The target was the [ribosomal protein bS18]-alanine N-acetyltransferase from Aeromicrobium: MIRAATLTDLAVLTEIEAACFGDDAWTSSLVEAELSVATRSVLLSCDDAAVVGYGSIMVVDNVADLQRIAVLPEARRRCLGRDLLESLLSTAIERGAARILLDVAASNEAAMGLYAGFGFTTIARRRGYYANGSSALVMEKSLEKKS

The starting design was a 66-residue minibinder: MLILVYRAPNERIFEYTEGGTSYYLYEYKAKDGKIIEIDVKKSNFNFSEALRLFRELAFRYGLIPR

Folding the sequences together gives this model.
């Protein structure tokens, strides 16, 4: 099940951040800001009442940015990550986005495979994005069906 | 070797080749002094397309000026 996040979900989202990102996890203050900012839409993925993932998009004008997506490893294997990503894309469309962008570590083959399966393509590379000096790939998907 | 092909107050674009592939490299100097560097393959973008993309990405990374 996918639902909108509220401030009452702050603790569980902070726990998911720690589990998924370790030292790169957002603090509870950053997660709280994401839940509060009007340009953001935050969705939760639930498996039988347990929150197993979340994602956030930002929409400005006609361009969306996938700010964060985090799914516990066991949820990814059960296609819950695909369902979450589908819902985030639908939300971006509802908010008027014609395109959506994301950053992904060049070493994250699983995530890149997921995004490629949804029609994202690499359009740029951000050099030195990570603390260890490695690059992020910038990927883009068109949300418009007609040209 | 980086070859400067565009300059503005907070922006520079270079051309370079690595491993037989040519790139546009964009550097943006943020207000806090951070340098943001992004490149694209020249085979995929002409200069005008690259410049538009670079400014869009700089905006999305939290740079304030429009």

The site centered on a target strand running from Ile123 to Arg126 and continuing into a loop at Arg127. The binder's fourth strand paired with this stretch through the backbones of Glu37 and Asp39, while its helix reached target Val63, Arg99 and Asp103. Below, mutations are always in the binder, and residues numbered 99 or higher always belong to the target. All structures and outcomes were computational predictions, untested by experiment.

## Variant 1: Tyr23 and Val40

Introducing Tyr23 to His and Val40 to Asn greatly impaired predicted binding. Tyr23, on the third strand, had grazed Arg125, and Val40, on the fourth, had packed against Ala124. The variant had no reliable docked position. A polar amide may suit the alanine poorly, but the two effects were not separated.

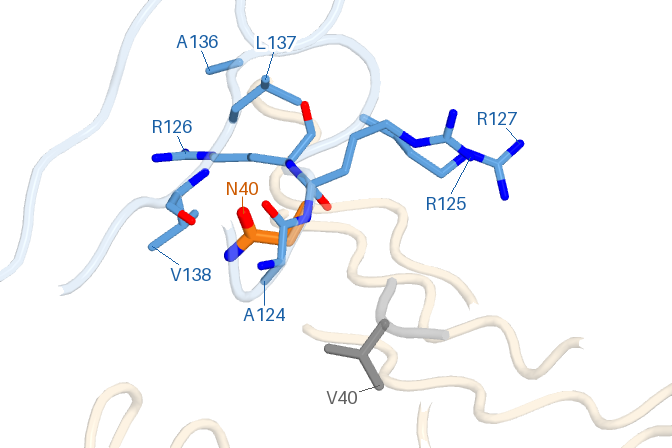
Val40 to Asn is overlaid on the baseline pose near target Ala124 and Arg125, with the old side chain gray, the new one orange and target residues blue. Throughout, dashed lines are the polar contacts of just the one model drawn; only those that persist from model to model count as bonds in the text.

## Variant 2: Tyr23

Tyr23 to Phe, placed in the baseline, shifted predicted binding sharply for the worse. Only a hydroxyl was removed, yet the binder could no longer be placed with confidence. The tyrosine's faint contact with Arg125 did not explain so large a loss.

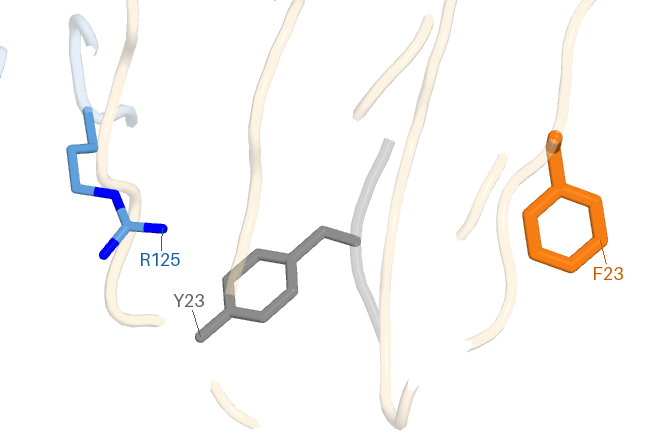
Tyr23 to Phe is overlaid on the baseline pose beside target Arg125.

## Variant 3: Asn44

For Asn44 to Gln, the computed effect was strongly favorable. This loop asparagine had made no lasting contact, whereas glutamine hydrogen-bonded to the backbone of Thr122. The extra methylene probably brought the amide within reach, outweighing the loss of Asp39 packing on Arg127. This variant became the baseline.

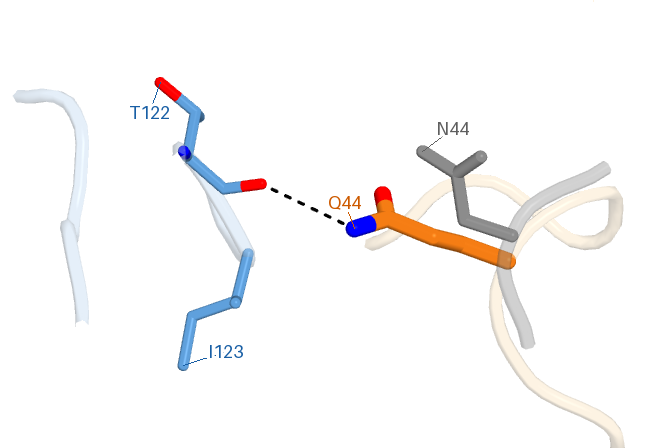
Asn44 to Gln is shown with target Thr122 and Ile123.

## Variant 4: Lys34 and Gly62

Lys34 to Arg and Gly62 to Glu were modeled together and appeared to enhance binding. Position 34, on the fourth strand, still held a positive charge near Arg126, and helix position 62 engaged the target in neither form. Binder Arg66 gained a backbone hydrogen bond to Arg126, but the mutated residues' own contacts did not explain the gain. Both mutations were carried forward.

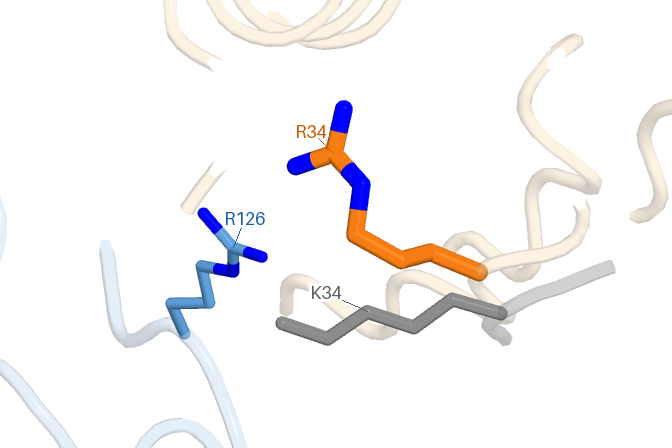
Lys34 to Arg is shown with target Arg126.

## Variant 5: Ile36 and Glu37

Predicted affinity for the variant with Ile36 to Glu and Glu37 to Asp fell steeply. Ile36 had packed against Arg126, and Glu37 had paired its backbone with Arg127. No dependable pose remained. Lost nonpolar packing or aspartate's low strand propensity could each have disturbed the pairing.

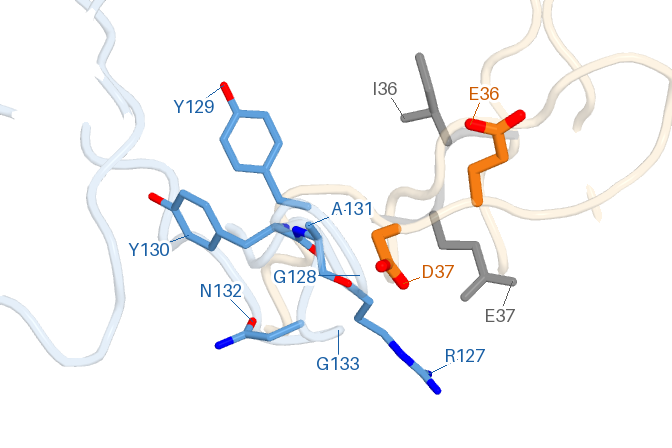
Ile36 to Glu and Glu37 to Asp are overlaid on the baseline pose near target Arg127 and Tyr129.

## Variant 6: Asp39

Introducing Asp39 to Glu produced essentially no change in predicted binding. Glutamate kept the backbone hydrogen bond and packing with Arg125, as well as salt bridges to Arg125 and Arg127. Binder Tyr16 and Glu18 lost their polar contacts with Arg125 at little apparent cost. Either acid seemed to suit this basic patch, and Asp39 was retained.

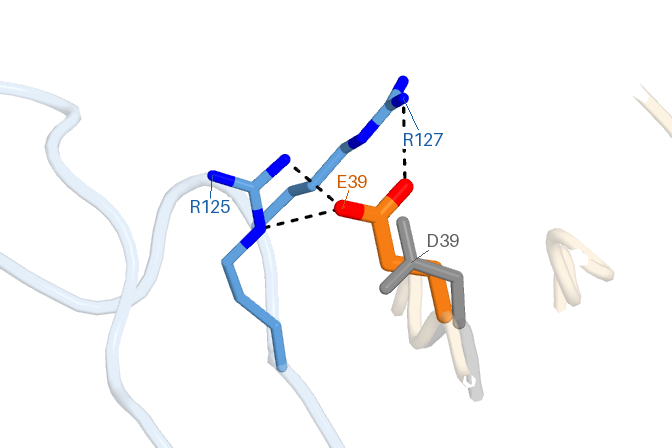
Asp39 to Glu is shown with target Arg125 and Arg127.

## Variant 7: Ile36

Ile36 to Trp, placed in the baseline, left predicted binding about where it was. The larger ring kept the packing on Arg126 and also reached Tyr129. However, binder Leu25 stopped packing on Arg127 and binder Arg66 lost its bond to Arg126, possibly offsetting the added surface. The mutation was not adopted.

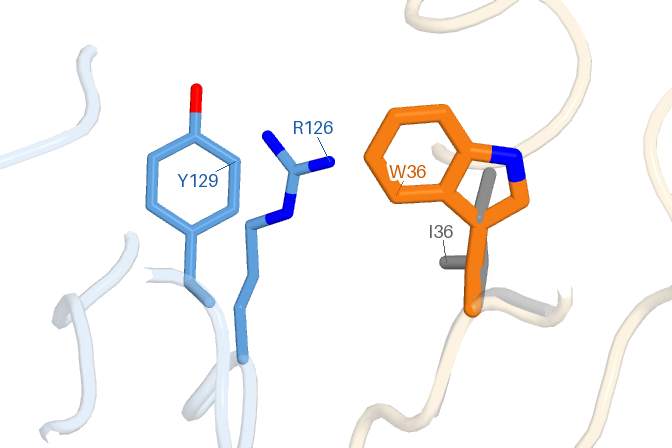
Ile36 to Trp is shown with target Arg126 and Tyr129.

## Variant 8: Phe45

For Phe45 to Tyr, the computed effect was neutral. This loop residue exchanged packing on Ile123 for a hydrogen bond to its backbone. Meanwhile, the bond from binder Gln44 to Thr122 and the salt bridge from binder Glu18 to Arg125 disappeared. Gains and losses apparently balanced, and Phe45 stayed.

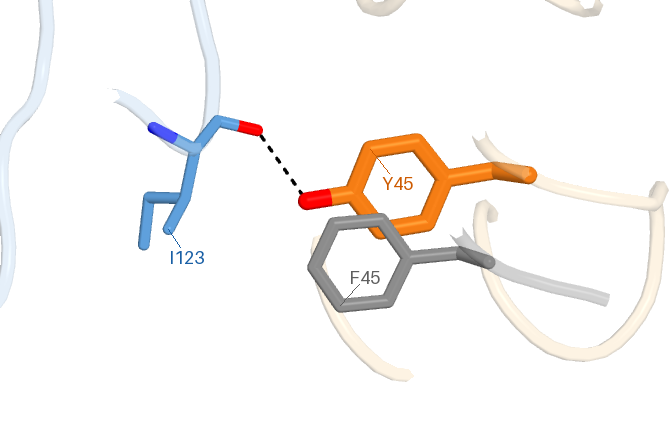
Phe45 to Tyr is shown with target Ile123.

## Variant 9: Ile38

Ile38 to Asp was modeled next and appeared to impair binding severely. The isoleucine had only brushed Ala124, Arg125 and Arg126, yet its replacement left no credible pose despite the nearby positive charges. Lying between the two backbone-pairing residues, its branched, nonpolar side chain may have held the fourth strand in shape.

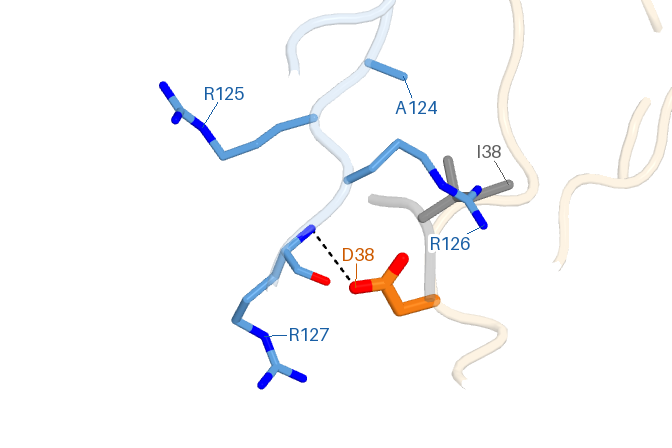
Ile38 to Asp is shown with target Ala124 through Arg127.

## Variant 10: Tyr61 and Ile64

Predicted affinity for the variant with Tyr61 to Phe and Ile64 to Lys went up. Helix residue Tyr61 had hydrogen-bonded to Asp103 and packed on it and Arg126, whereas phenylalanine only skimmed Arg126 and Tyr129. In the following loop, Ile64 had packed on target Met58, Asp65 and Gln67. Lysine instead formed a salt bridge with Asp103, although it lay near the like charge of Arg126.

Elsewhere, binder Leu57 gained packing on Val138, binder Arg34 was no longer close to Arg126, and binder Arg66 lost contacts with target Trp26 and Arg126. The salt bridge was a plausible source of the gain but was not tested alone. Both mutations entered the baseline.

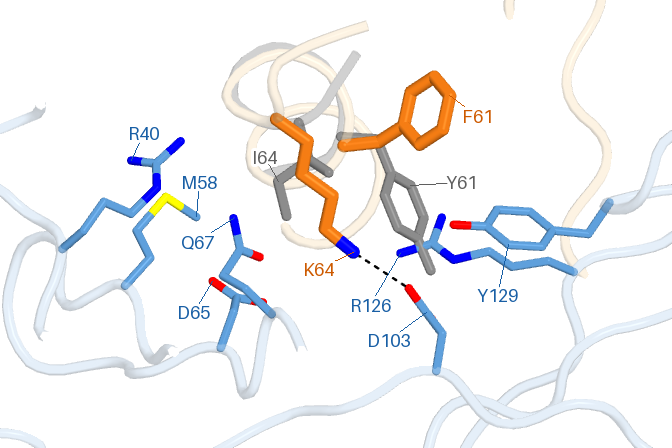
Ile64 to Lys and Tyr61 to Phe are shown with target Met58, Asp65, Gln67, Asp103, Arg126 and Tyr129.

## Variant 11: Phe61

Introducing Phe61 to Met made little difference to predicted binding. The ring's light contacts with Arg126 and Tyr129 vanished, and methionine made no persistent ones, suggesting that they had contributed little. Phe61 was kept.

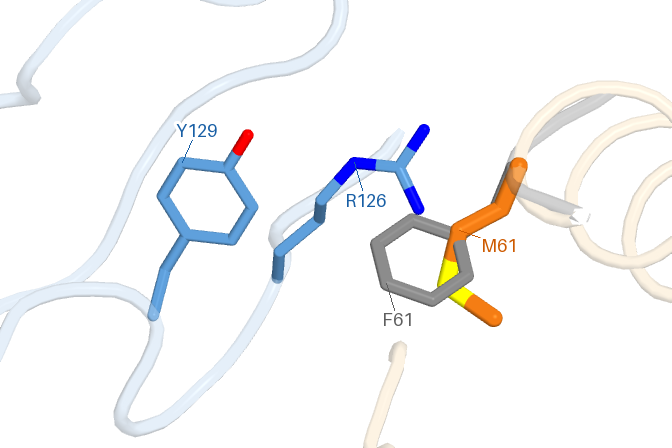
Phe61 to Met is shown with target Arg126 and Tyr129.

## Variant 12: Tyr23 and Lys64

Tyr23 to Glu and Lys64 to Leu, placed in the baseline, shifted predicted binding far downward. Glu23 formed salt bridges with Arg125 and Arg127, but Leu64 gave up the bridge to Asp103 and only grazed target Met58, Asp65 and Gln67. Binder Leu63 also stopped packing on target Val60. The loss was consistent with a role for Lys64, although Glu23 could have contributed.

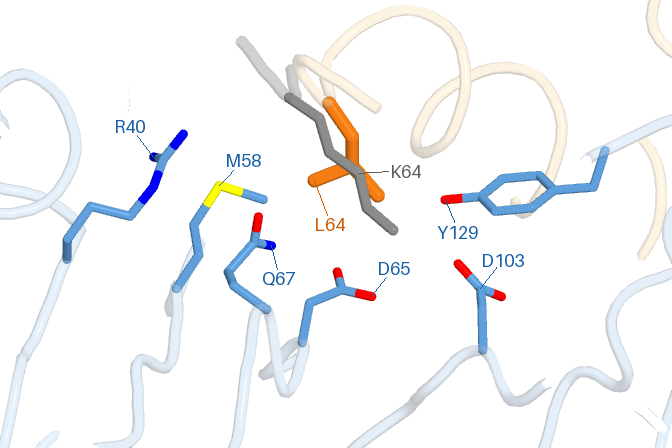
Lys64 to Leu is shown with target Met58, Asp65, Gln67 and Asp103.

## Variant 13: Phe45 and Glu56

For Phe45 to Trp with Glu56 to Asp, the computed effect was strongly unfavorable. Trp45 still packed on Ile123 and added a hydrogen bond to its backbone, while Asp56, on the helix, kept the salt bridge to Arg99. Binder Leu57, however, lost its packing on Val138. The bulkier ring or shorter acid may have displaced the helix, though the preserved contacts left the size of the drop unexplained.

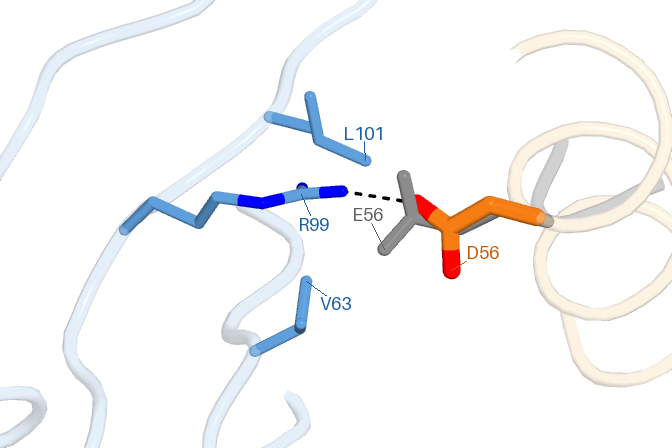
Glu56 to Asp is shown with target Val63, Arg99 and Leu101.

## Variant 14: Tyr23 and Phe61

Tyr23 to Lys and Phe61 to Tyr were modeled together and appeared to leave binding unaffected. Lys23 put a positive charge near Arg125, while Tyr61 recovered its hydrogen bond to Asp103 and its packing on Asp103 and Arg126. These effects may have canceled. Tolerance of lysine argued against a strict need for tyrosine at position 23. Neither mutation was kept.

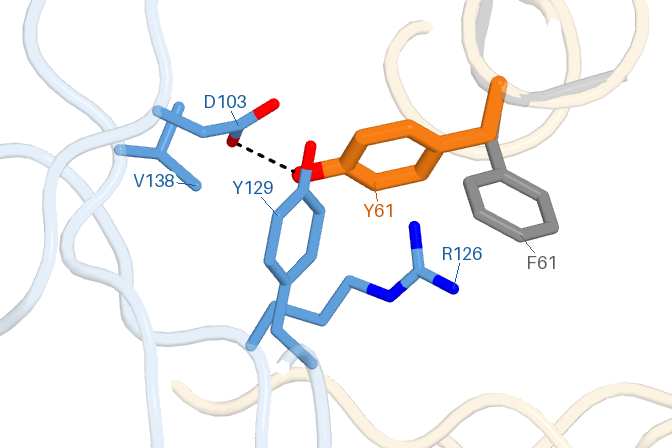
Phe61 to Tyr is shown with target Asp103, Arg126, Tyr129 and Val138.

## Variant 15: Ile38

Predicted affinity for the Ile38 to Asn variant dropped sharply. Like aspartate, the neutral amide left the binder without a trustworthy pose. Charge alone therefore seemed not to explain the earlier loss, and both results pointed to a need for nonpolar bulk or strand-favoring shape.

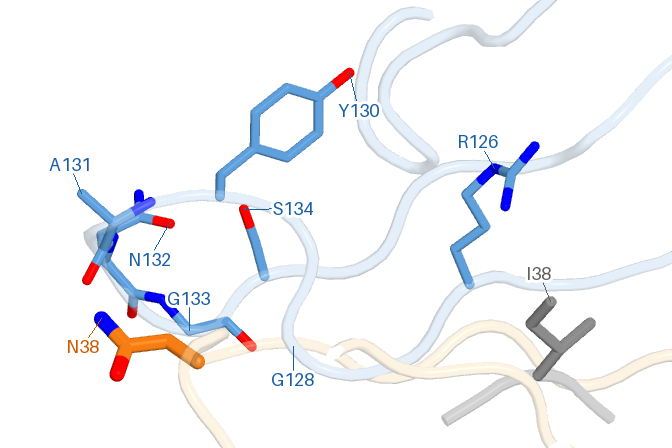
Ile38 to Asn is overlaid on the baseline pose near target Arg126, Gly128 and Tyr130.

## Variant 16: Leu25

Introducing Leu25 to Glu impaired predicted binding. This third-strand residue went from a marginal contact with Arg127 to a salt bridge with it. An exposed ion pair may not have repaid the cost of desolvation or the loss of leucine from the sheet, but the contacts alone did not account for the decline.

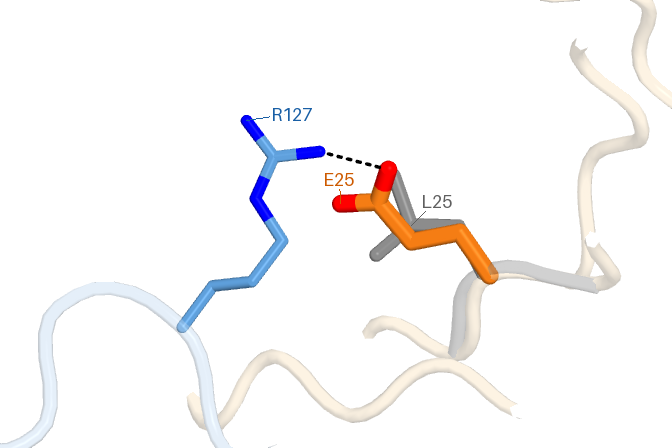
Leu25 to Glu is shown with target Arg127.

## Variant 17: Asp39 and Arg66

Asp39 to Asn and Arg66 to Leu, placed in the baseline, shifted predicted binding unfavorably. Asn39 kept the backbone pairing and packing with Arg125 but lost the salt bridge and the packing on Arg127. Binder Tyr16 also lost its bond to Arg125. At the terminus, Arg66 had scarcely reached target Leu30, and leucine made no stable contact. Neutralizing position 39 was the likelier cause, though it was not isolated.

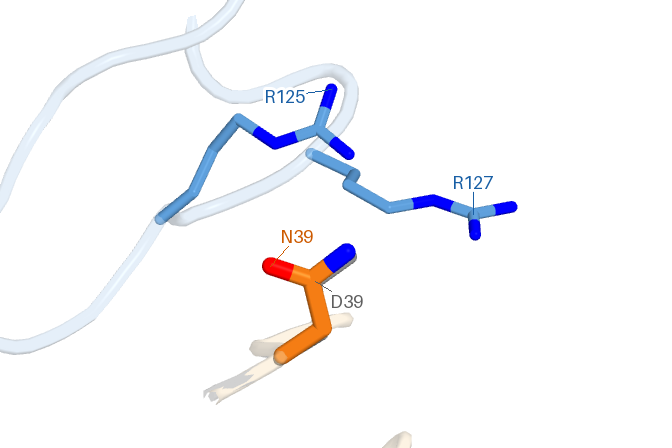
Asp39 to Asn is shown with target Arg125 and Arg127.

## Variant 18: Phe61

For Phe61 to His, the computed effect was negligible. Histidine gave up the faint contacts with Arg126 and Tyr129, while binder Lys64 gained a salt bridge to target Asp65. Position 61 again appeared permissive, and the baseline was unchanged.

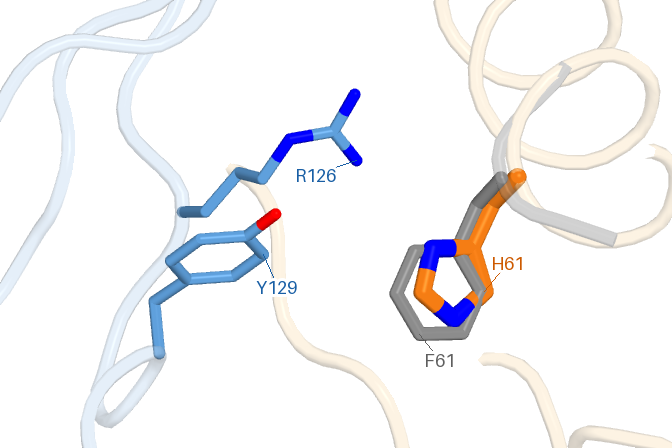
Phe61 to His is shown with target Arg126 and Tyr129.

## Variant 19: Leu53 and Arg60

Leu53 to Tyr and Arg60 to Lys, both on the helix, were modeled together and appeared to weaken binding greatly. Tyr53 packed on Ile123 as leucine had. Arg60 had hydrogen-bonded to the backbone of target Val63, formed a salt bridge with target Asp65 and packed on both, whereas lysine only brushed Asp65. Binder Leu63 also lost its packing on target Val60. Lysine probably could not replace the guanidinium's several interactions, although crowding by Tyr53 was not excluded.

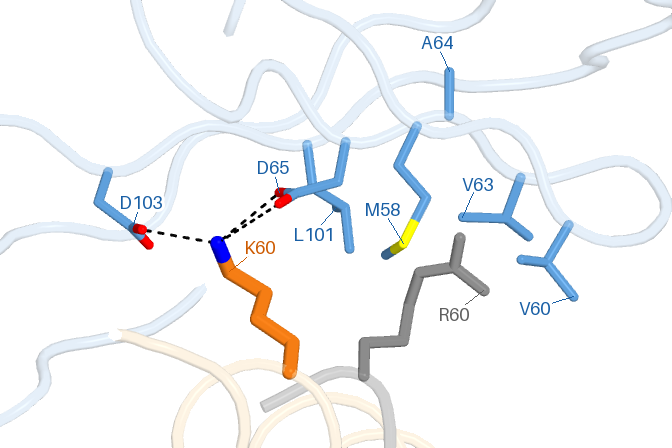
Arg60 to Lys is shown with target Val60, Val63, Ala64 and Asp65.

## Final design and target preferences

The best design was variant 10, which carried Lys34 to Arg, Asn44 to Gln, Tyr61 to Phe, Gly62 to Glu and Ile64 to Lys. Its interface was modeled with confidence, and it was predicted to bind far better than the starting design.

Its sequence was: MLILVYRAPNERIFEYTEGGTSYYLYEYKAKDGRIIEIDVKKSQFNFSEALRLFRELAFRFELKPR

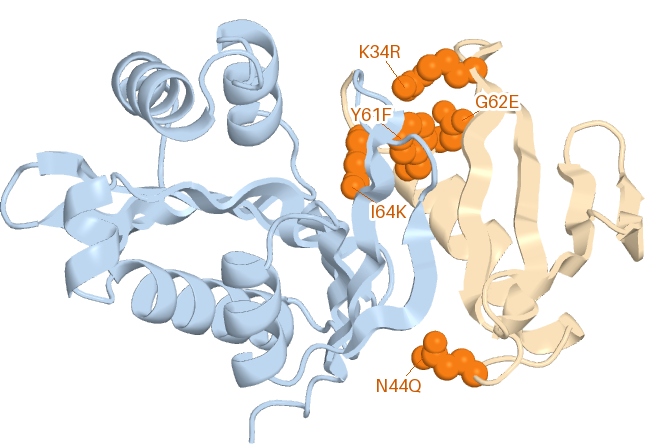
The final complex is shown with the target pale blue, the binder pale orange and the side chains that differ from the start as orange spheres.

The predictions favored a binder strand paired with Arg125 and Arg127 through positions 39 and 37, with an acid at 39 and nonpolar residues at 36, 38 and 40. They favored glutamine at 44 to reach the Thr122 backbone, the only gain traced to a single mutation. The best design covered Ile123 with Phe45 and Leu53, and Val138 with Leu57. Along and just beyond the helix, it matched charges: Glu56 with Arg99, Arg60 with target Asp65, and Lys64 with Asp103. Support for these three pairings came only from double mutations. Position 61 accepted Phe, Met or His with little change.

The predictions disfavored small polar residues at 38 and phenylalanine at 23, despite the slight target contacts at both positions. They also argued against adding acids simply because target arginines were nearby, since no variant with a new acid at 23, 25, 36 or 38 matched its baseline.